# Substitutions in a minibinder against phosphopantothenoylcysteine decarboxylase

The binder covered a mostly helical surface of phosphopantothenoylcysteine decarboxylase from Neoptera, where aliphatic and aromatic side chains lay among histidines and charged residues. All structures and binding changes described here were computed rather than measured, and reflect a model's assessment of each variant's interface.

Target sequence: MTKRNILIGCTGSVATIKLPLLIQRLRDSNPNLNIKIIVTEHAQHFFATSDIPANVAIYRDADEWSSWSGRGDPVLHIELGKWADLMVLAPLDANSLAKMAQGLCDNLLLCTARAWDFGKPLLFAPAMNTRMWEHPVTGPQIETLVSWGCREIPCVAKTLMCGDTGLGAMAEVDTIVQQVLGCLGEMESRMV

Starting binder, 64 residues: QDESEESDDNRLLLEIAKRAAERFYEAIEEHGGDDDDDYEDYADILEELEDMIEELEEEMEAQQ

A model of the two together, with the target as the first chain:
């Protein structure tokens, strides 16, 4: 059984509420996973540190600055990218999608993505309100990521309290888990 | 997967969502209605969290 290092990136969407469940379901499905989390500034407000297992490290923008304390210290976003066998961005909000598609990297998560080795899987689960999803720019930005080899985990429709139904909600946790495990299975087949 | 596991998932999510909503509500109250752009988005986020909470509560009620 090969132990695999999963890097989860969370951005500023309400769907980040589901992060503890995602971690739980990944570990229940494969107990040989090592998990680390990168959160953006806005994402960190959706959960308490106590919601995350103590042995799952959480990294924030401030950690990049504080991790450099002298000569020979590693660059955090490079070390996280080297550590990870697979990265999954869940949720990937509209702002972060746009920045990624343009090659901008102004926070820890985006720097990690900008330096990513595309020989390894990068999965992303978009999450944004329906009007942003339907905006003409969204499709081309997703296509840009896919053209690099990123794998889209398609968003789903949700019915709002007003009765309106529209796409843009993050994929179900079990769908994300199945996509991650599928990629890991493909990687094991290719390593022979 | 039995209905007990789905109900436990919804309870977990509901607990987290309610705590998040409380944190955003408190942040808005501490801000005092200032026009700081960083806090204007919190009201929209709180509304979305409240919608999610209601959706979860309806799902849990339907499972009874």
């Amino acid at each position: 059984m090969t132990k695999r290092n999963i890097l989860i990136g969370c951005t500023g969407s309400v769907a980040t509420i589901k992060l503890p469940l995602l971690i739980q379901r990944l570990r229940d499905s494969n107990p040989n996973l090592n998990i680390k989390i990168i959160v953006t500034e806005h994402a960190q407000h959706f959960f308490a540190t106590s919601d995350i297992p103590a042995n799952v490290a959480i990294y924030r923008d401030a950690d990049e600055w504080s991790s450099w304390s002298g000569r020979g210290d590693p660059v955090l976003h490079i070390e996280l990218g080297k550590w990870a066998d697979l990265m999954v961005l869940a949720p990937l909000d509209a702002n972060s999608l746009a920045k990624m598609a343009q090659g901008l990297c102004d926070n820890l998560l985006l720097c990690t993505a900008r330096a990513w080795d595309f020989g390894k899987p990068l999965l992303f689960a978009p999450a944004m309100n329906t009007r942003m999803w339907e905006h003409p720019v969204t499709g081309p930005q997703i296509e840009t990521l896919v053209s690099w080899g990123c794998r889209e985990i398609p968003c789903v429709a949700k019915t709002l309290m007003c009765g309106d139904t529209g796409l843009g909600a993050m994929a179900e946790v079990d769908t994300i888990v199945q996509q991650v495990l599928g990629c890991l299975g493909e990687m094991e087949s290719r390593m022979v | 997967q039995d209905e007990s596991e789905e109900s436990d998932d919804n309870r977990l999510l509901l607990e987290i969502a309610k705590r998040a909503a409380e944190r955003f509500y408190e942040a808005i109250e501490e801000h005092g209605g200032d026009d700081d752009d960083d806090y204007e988005d919190y009201a929209d986020i709180l509304e979305e969290l409240e919608d999610m909470i209601e959706e979860l509560e309806e799902e849990m009620e339907a499972q009874q």

The binder's first helix ran along target Ile17, Leu21 and Phe46 and formed salt bridges to target Arg25 and Asp51. Its second helix covered target Val14 and reached Lys158. Both chains had an Asp51. Each variant was made from the parent sequence, meaning the best design up to that point.

## L13A, R19V, A20M and D51A

This variant underperformed the starting design by a wide margin in silico. It could not be placed reliably on the target. In the parent, binder Leu13 had rested against target Lys18 and Leu21, and binder Arg19 had paired with target Asp51. Shortening one and neutralizing the other may have loosened the first helix.

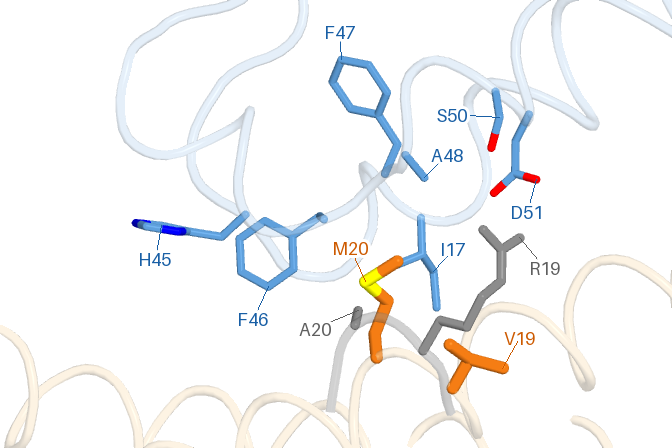
A20M and R19V near target Phe46 and Asp51, with old side chains gray, new ones orange and target residues blue. The close-ups each come from a single predicted structure, whose polar contacts are dashed; a bond that most other predictions lack is treated as absent in the text.

## E5D, I16V, A20E and I45V

The calculation strongly disfavored these substitutions and gave no dependable pose. Binder Ala20 and Ile45 had both contacted target Phe46, so a new carboxylate and a shorter side chain plausibly suited that ring poorly. I16V also trimmed the residue facing target Ile17 and Pro20.

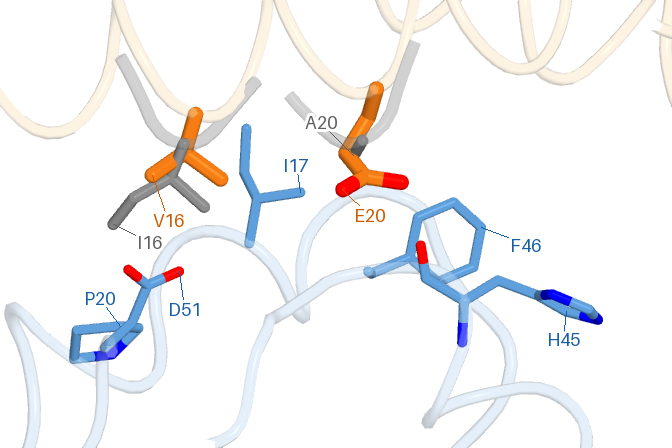
I16V and A20E beside target Ile17, Pro20 and Phe46.

## S7L, R23T, D41E and E50Y

This combination outperformed the starting design in silico and became the parent sequence. Thr23 gave up the arginine's hydrogen bond to the backbone of target His45, while the longer Glu41 gained one to target His42. Binder Gln1 also bonded to target Arg25. These gains may have outweighed the loss, although no substitution was isolated. Binder Leu7 and Tyr50 made no lasting contact.

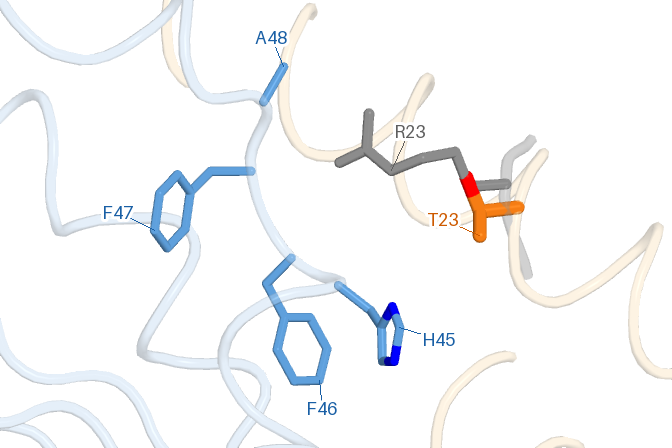
R23T near target His45 and Phe46.

## I16G, I45M, L49I and D51K

The variant underperformed its parent in silico. Binder Ile16 had nestled among target Ile17, Pro20, Phe47 and Asp51, a patch that glycine only grazed, and binder Lys51 lost the contact with target Met161. Binder Met45 reached further across the target, to Gly12 and His42, but apparently could not compensate.

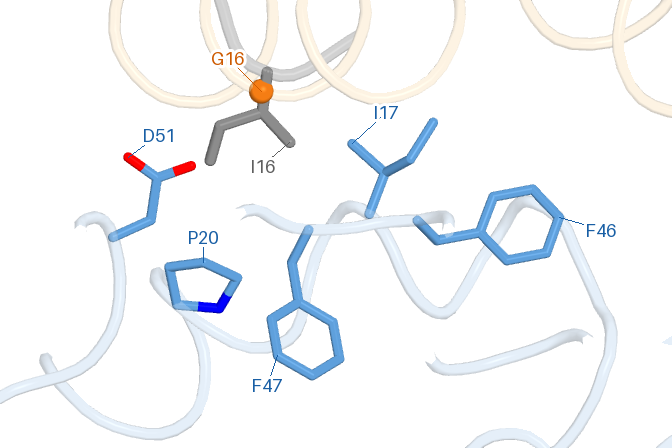
I16G facing target Ile17, Pro20, Phe47 and Asp51.

## L13E, A17F, E48F and L49A

These changes were heavily disfavored by the calculation, which left the binder's position uncertain. Binder Leu13 and Leu49 had both covered target Ile17. Charging one and truncating the other probably eroded that nonpolar cover, while two new phenylalanines may have crowded it.

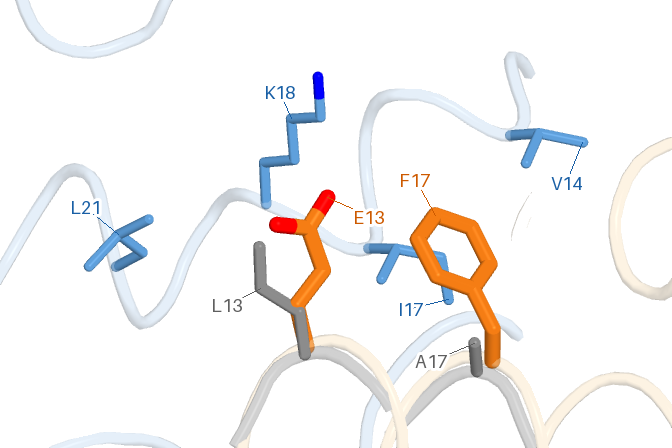
L13E and A17F laid onto the earlier design's pose, near target Ile17, Lys18 and Leu21.

## E5Q, F24W, A27F and A43K

The calculation favored this variant, and all four substitutions were carried forward. Binder Phe24 had lain against target His45 and Phe46. Tryptophan kept both, extended to target His42 and hydrogen-bonded to the His45 backbone. Its larger ring and NH donor offer a likely explanation, though it was not tested alone. Binder Phe27 and Lys43 stayed clear of the target, Gln5 brushed target Arg25, and Gln1 lost its hydrogen bond.

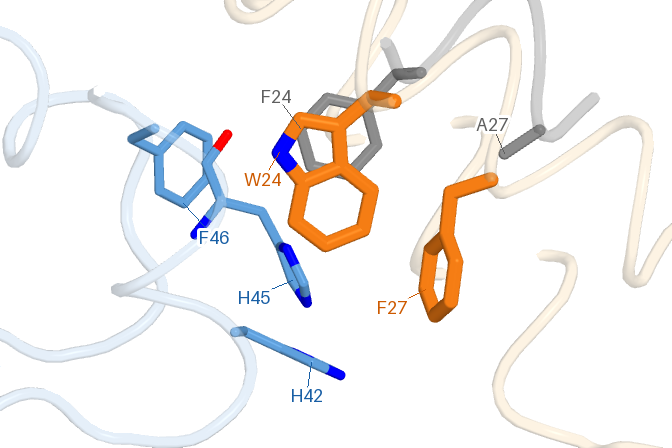
F24W and A27F with target His42, His45 and Phe46.

## D9T, I16P, D51L and E54Y

In silico, this set greatly underperformed the parent sequence. Thr9 lost the aspartate's salt bridge to target Arg25, and Pro16 scarcely reached the patch that isoleucine had filled. Proline may also have distorted the first helix. On the second, Leu51 engaged target Met161 as Tyr54 left it.

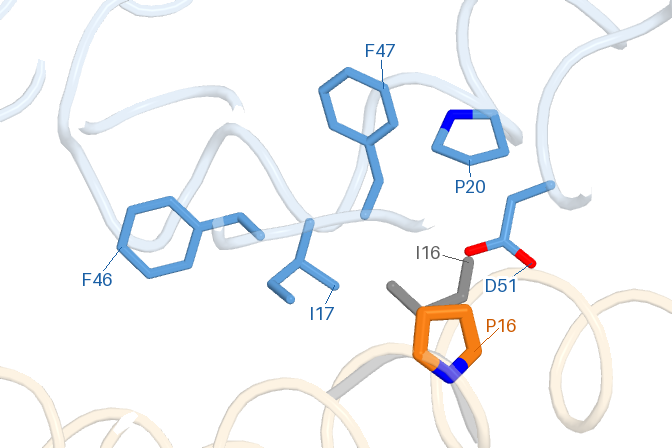
I16P opposite target Ile17, Pro20 and Phe47.

## Q5N, L13M, I16V and E55H

This variant was disfavored by the calculation. Binder Met13 preserved the leucine's contacts, but Val16 no longer reached target Pro20, and His55 lost a marginal contact with target Lys158. The smaller side chain at position 16 and the missing negative charge could each have contributed.

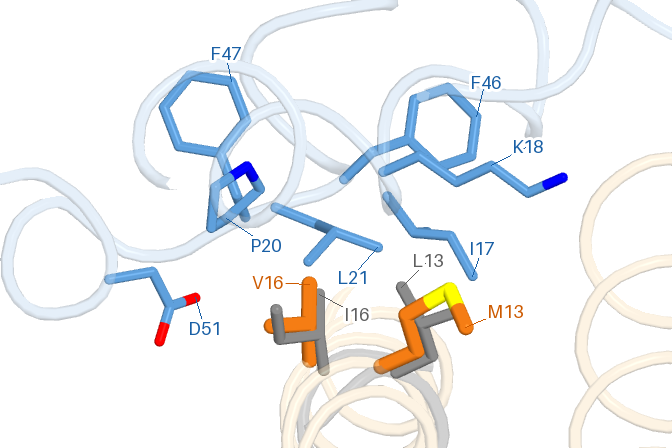
I16V and L13M alongside target Lys18, Pro20 and Leu21.

## D9L, R19Y, D51E and E55D

The calculation disfavored this combination by a large margin, with no trustworthy placement. D9L and R19Y removed the charges that had paired with target Arg25 and Asp51, which may have held the first helix in register.

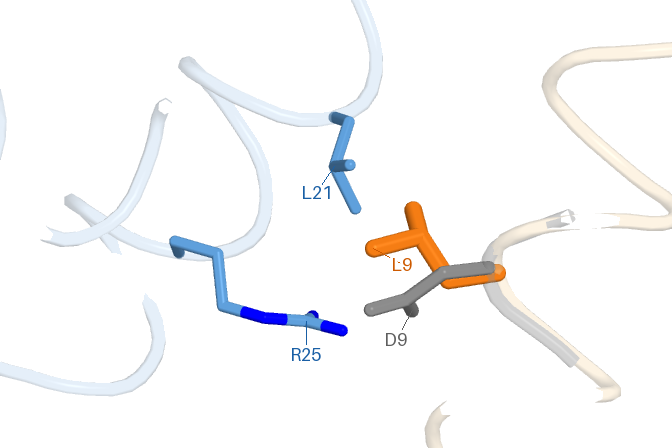
D9L laid onto the earlier design's pose, beside target Leu21 and Arg25.

## E48D, D51S, E54V and E55K

These second-helix substitutions underperformed severely in silico, and no clear pose emerged. Binder Glu48 had contacted target Val14, and binder Glu54 target Met161. Shorter side chains may have lost that reach, while binder Lys55 would have brought a like charge toward target Lys158.

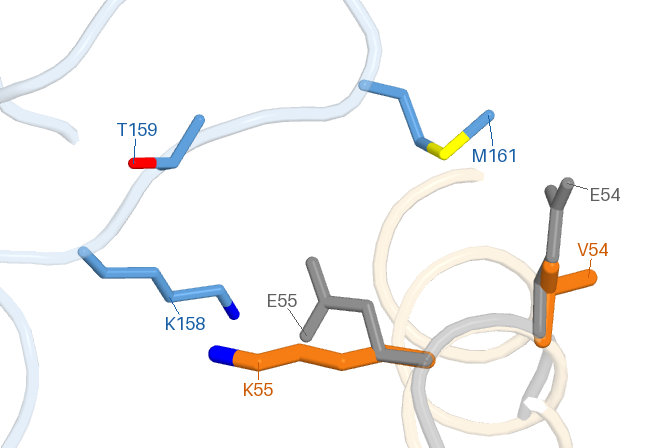
E54V and E55K laid onto the earlier design's pose, near target Lys158 and Met161.

## L13E, Y42W, D51S and M52F

The parent sequence outperformed this variant in silico. Binder Glu13 stayed against target Lys18 but lost Leu21, a poor partner for a carboxylate. Binder Trp42 only skimmed target His42, where tyrosine had sat closely. Phe52 added a contact with target Lys18, which apparently did not offset these losses.

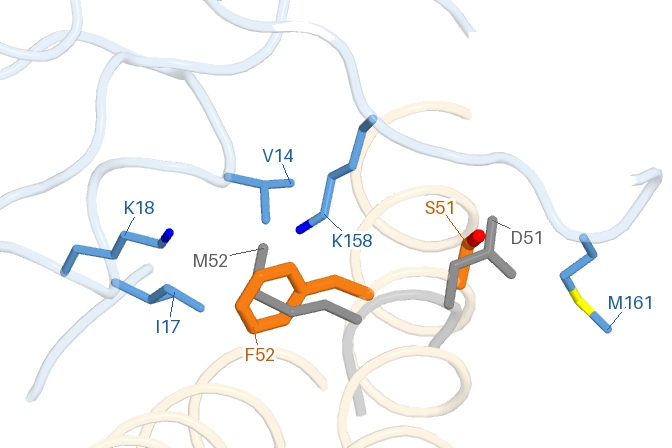
M52F and D51S with target Val14, Ile17, Lys18 and Met161.

## D9N, L12E, A17V and E54A

This set was sharply disfavored by the calculation and yielded no reliable complex. Neutral Asn9 could not keep the salt bridge to target Arg25, and Ala54 was probably too short for target Met161. Binder positions 12 and 17 had made only glancing contacts.

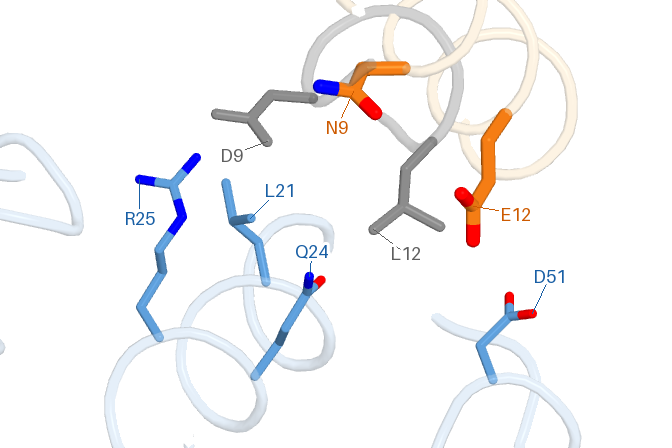
D9N and L12E near target Leu21, Gln24 and Arg25.

## Q5Y, Y42F, L49V and D51P

The variant far underperformed its parent in silico, with its pose unresolved. Proline at binder position 51 may have disrupted the second helix, and L49V shortened a side chain that had spanned target Val14 and Phe46.

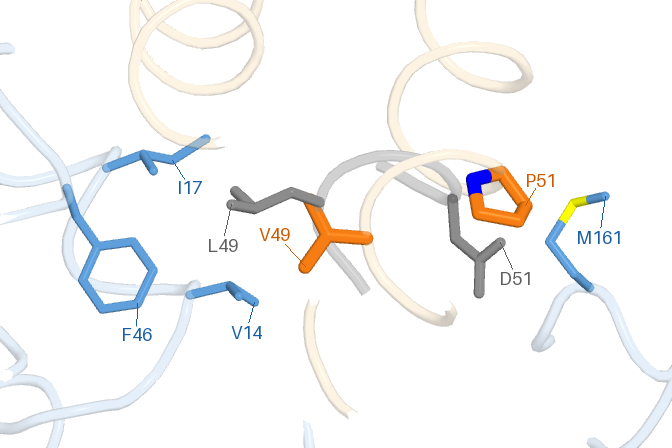
L49V and D51P laid onto the earlier design's pose, with target Val14, Phe46 and Met161.

## I16L, A17D, E41D and D51L

The calculation strongly disfavored these changes and could not seat the binder with confidence. Leucine altered the branching at the well-fitted position 16, and A17D introduced a charge beside nonpolar target Ile17. Either could have disturbed the fit.

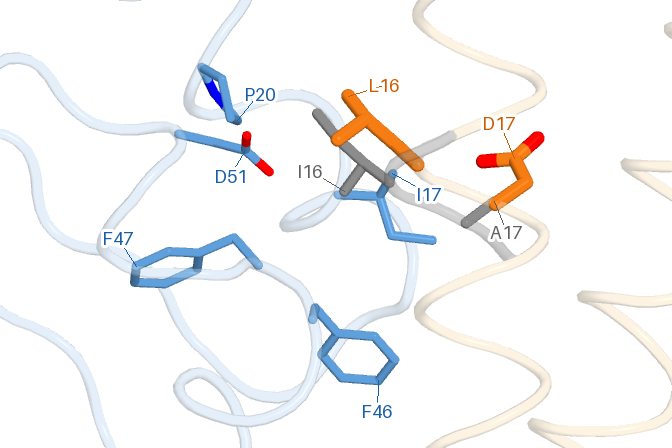
I16L and A17D beside target Ile17, Pro20 and Phe47.

## R19E, H31E, D44E and D51E

This variant was about level with the parent sequence in silico and was not carried forward. R19E replaced the salt bridge to target Asp51 with a like charge, while binder Glu51 settled against target Met161. Binder Glu31 and Glu44 made no stable contact. Either the bridge mattered little or another change balanced its loss.

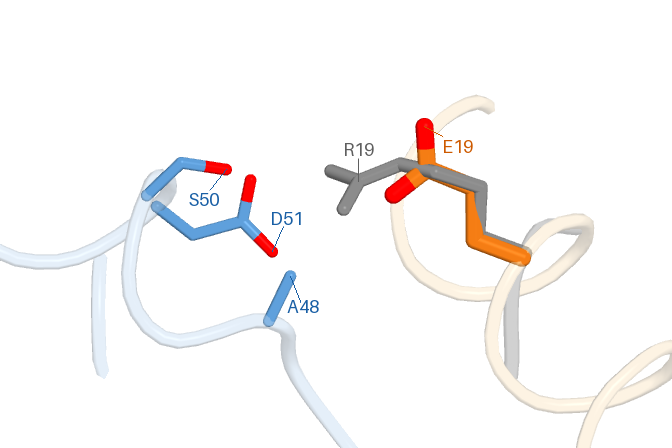
R19E near target Ala48, Ser50 and Asp51.

## I16L, R19G, A20I and Y42S

These substitutions underperformed drastically in silico, leaving no credible pose. Isoleucine may have been too bulky where binder Ala20 met target Phe46, and Y42S removed the ring beside target His42. Reshaping position 16 and placing a flexible glycine in the helix could have added to the cost.

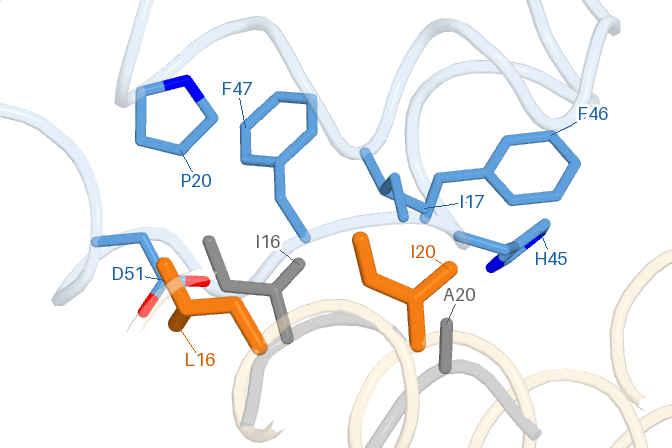
I16L and A20I laid onto the earlier design's pose, facing target Ile17, Pro20 and Phe46.

## E6Q, D44E, D51E and M52T

Favored by the calculation, this variant became the parent sequence. Binder Glu51, one methylene longer than aspartate, lay against target Met161 instead of grazing it. Thr52 only brushed target Val14, Ile17 and Lys158, giving up methionine's closer contact with the first two. Binder Gln6 and Glu44 remained off the interface. The contacts do not fully explain the gain, since D44E and D51E had also appeared in the level variant.

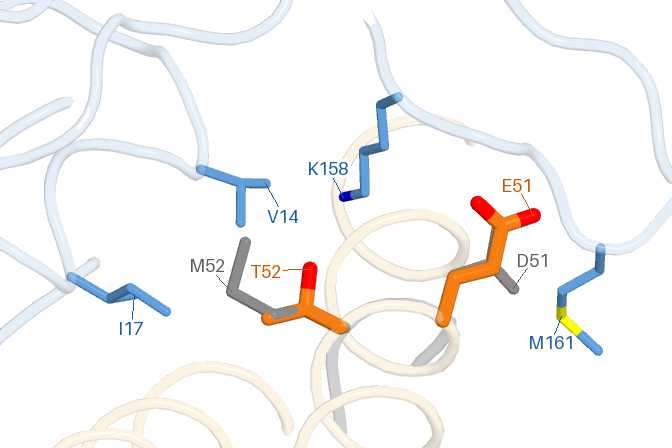
M52T and D51E with target Val14, Ile17, Lys158 and Met161.

## D9W, R19Q, W24H and E41T

The calculation heavily disfavored this variant. The salt bridges to target Arg25 and Asp51 both disappeared, and binder His24 lost tryptophan's contact with target His42 and its backbone hydrogen bond. Binder Trp9 spread over target Pro20, Leu21 and Gln24, and binder Tyr42 bonded to target His45, but these additions seemed to be poor replacements.

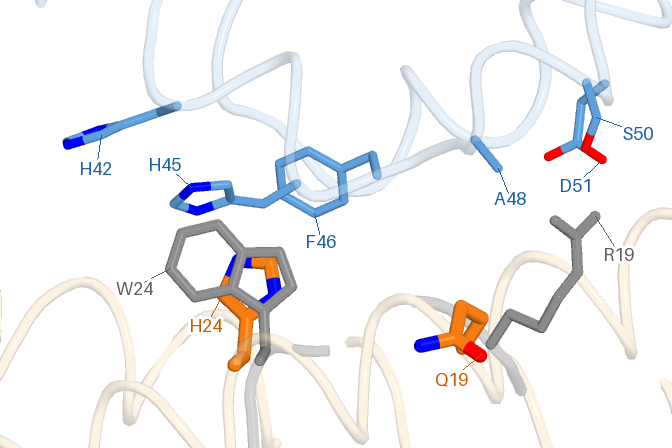
W24H and R19Q near target His42, His45, Phe46 and Asp51.

## The accumulated substitutions

Best design: QDESQQLDDNRLLLEIAKRAAETWYEFIEEHGGDDDDDYEEYKEILEELYETIEELEEEMEAQQ

This design carried E5Q, E6Q, S7L, R23T, F24W, A27F, D41E, A43K, D44E, E50Y, D51E and M52T. It far outperformed the starting design in silico, and its interface was predicted with confidence.

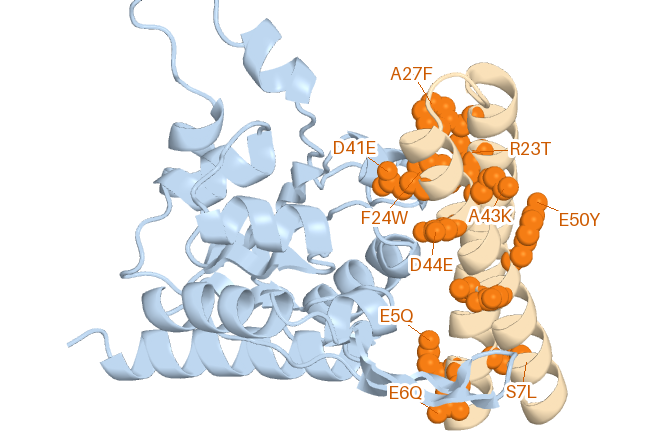
The final complex, with the target pale blue, the binder pale orange and side chains that differ from the start as orange spheres.

## What the predictions favored

Because substitutions came in groups, these preferences are inferences. On the first helix, the predictions favored Ile16 against target Ile17, Pro20 and Phe47, a small Ala20 against target Phe46, and Trp24 across target His42, His45 and Phe46. Leu13 lay beside target Lys18, and an acidic Asp9 paired with target Arg25. The bridge from binder Arg19 to target Asp51 appeared more negotiable.

On the second helix, they favored aliphatic Ile45 and Leu49 at target Phe46 and aromatic Tyr42 beside target His42. Long acidic side chains suited the remainder, with binder Glu48 at target Val14, Glu51 and Glu54 at target Met161, and Glu55 at target Lys158. Binder position 52 did not need a large hydrophobic residue.

The predictions argued against combinations that put proline or glycine in the helices, shrank or reshaped binder Ile16 or Leu49, added bulk or charge at binder positions 17 and 20, or removed the negative charge facing target Arg25.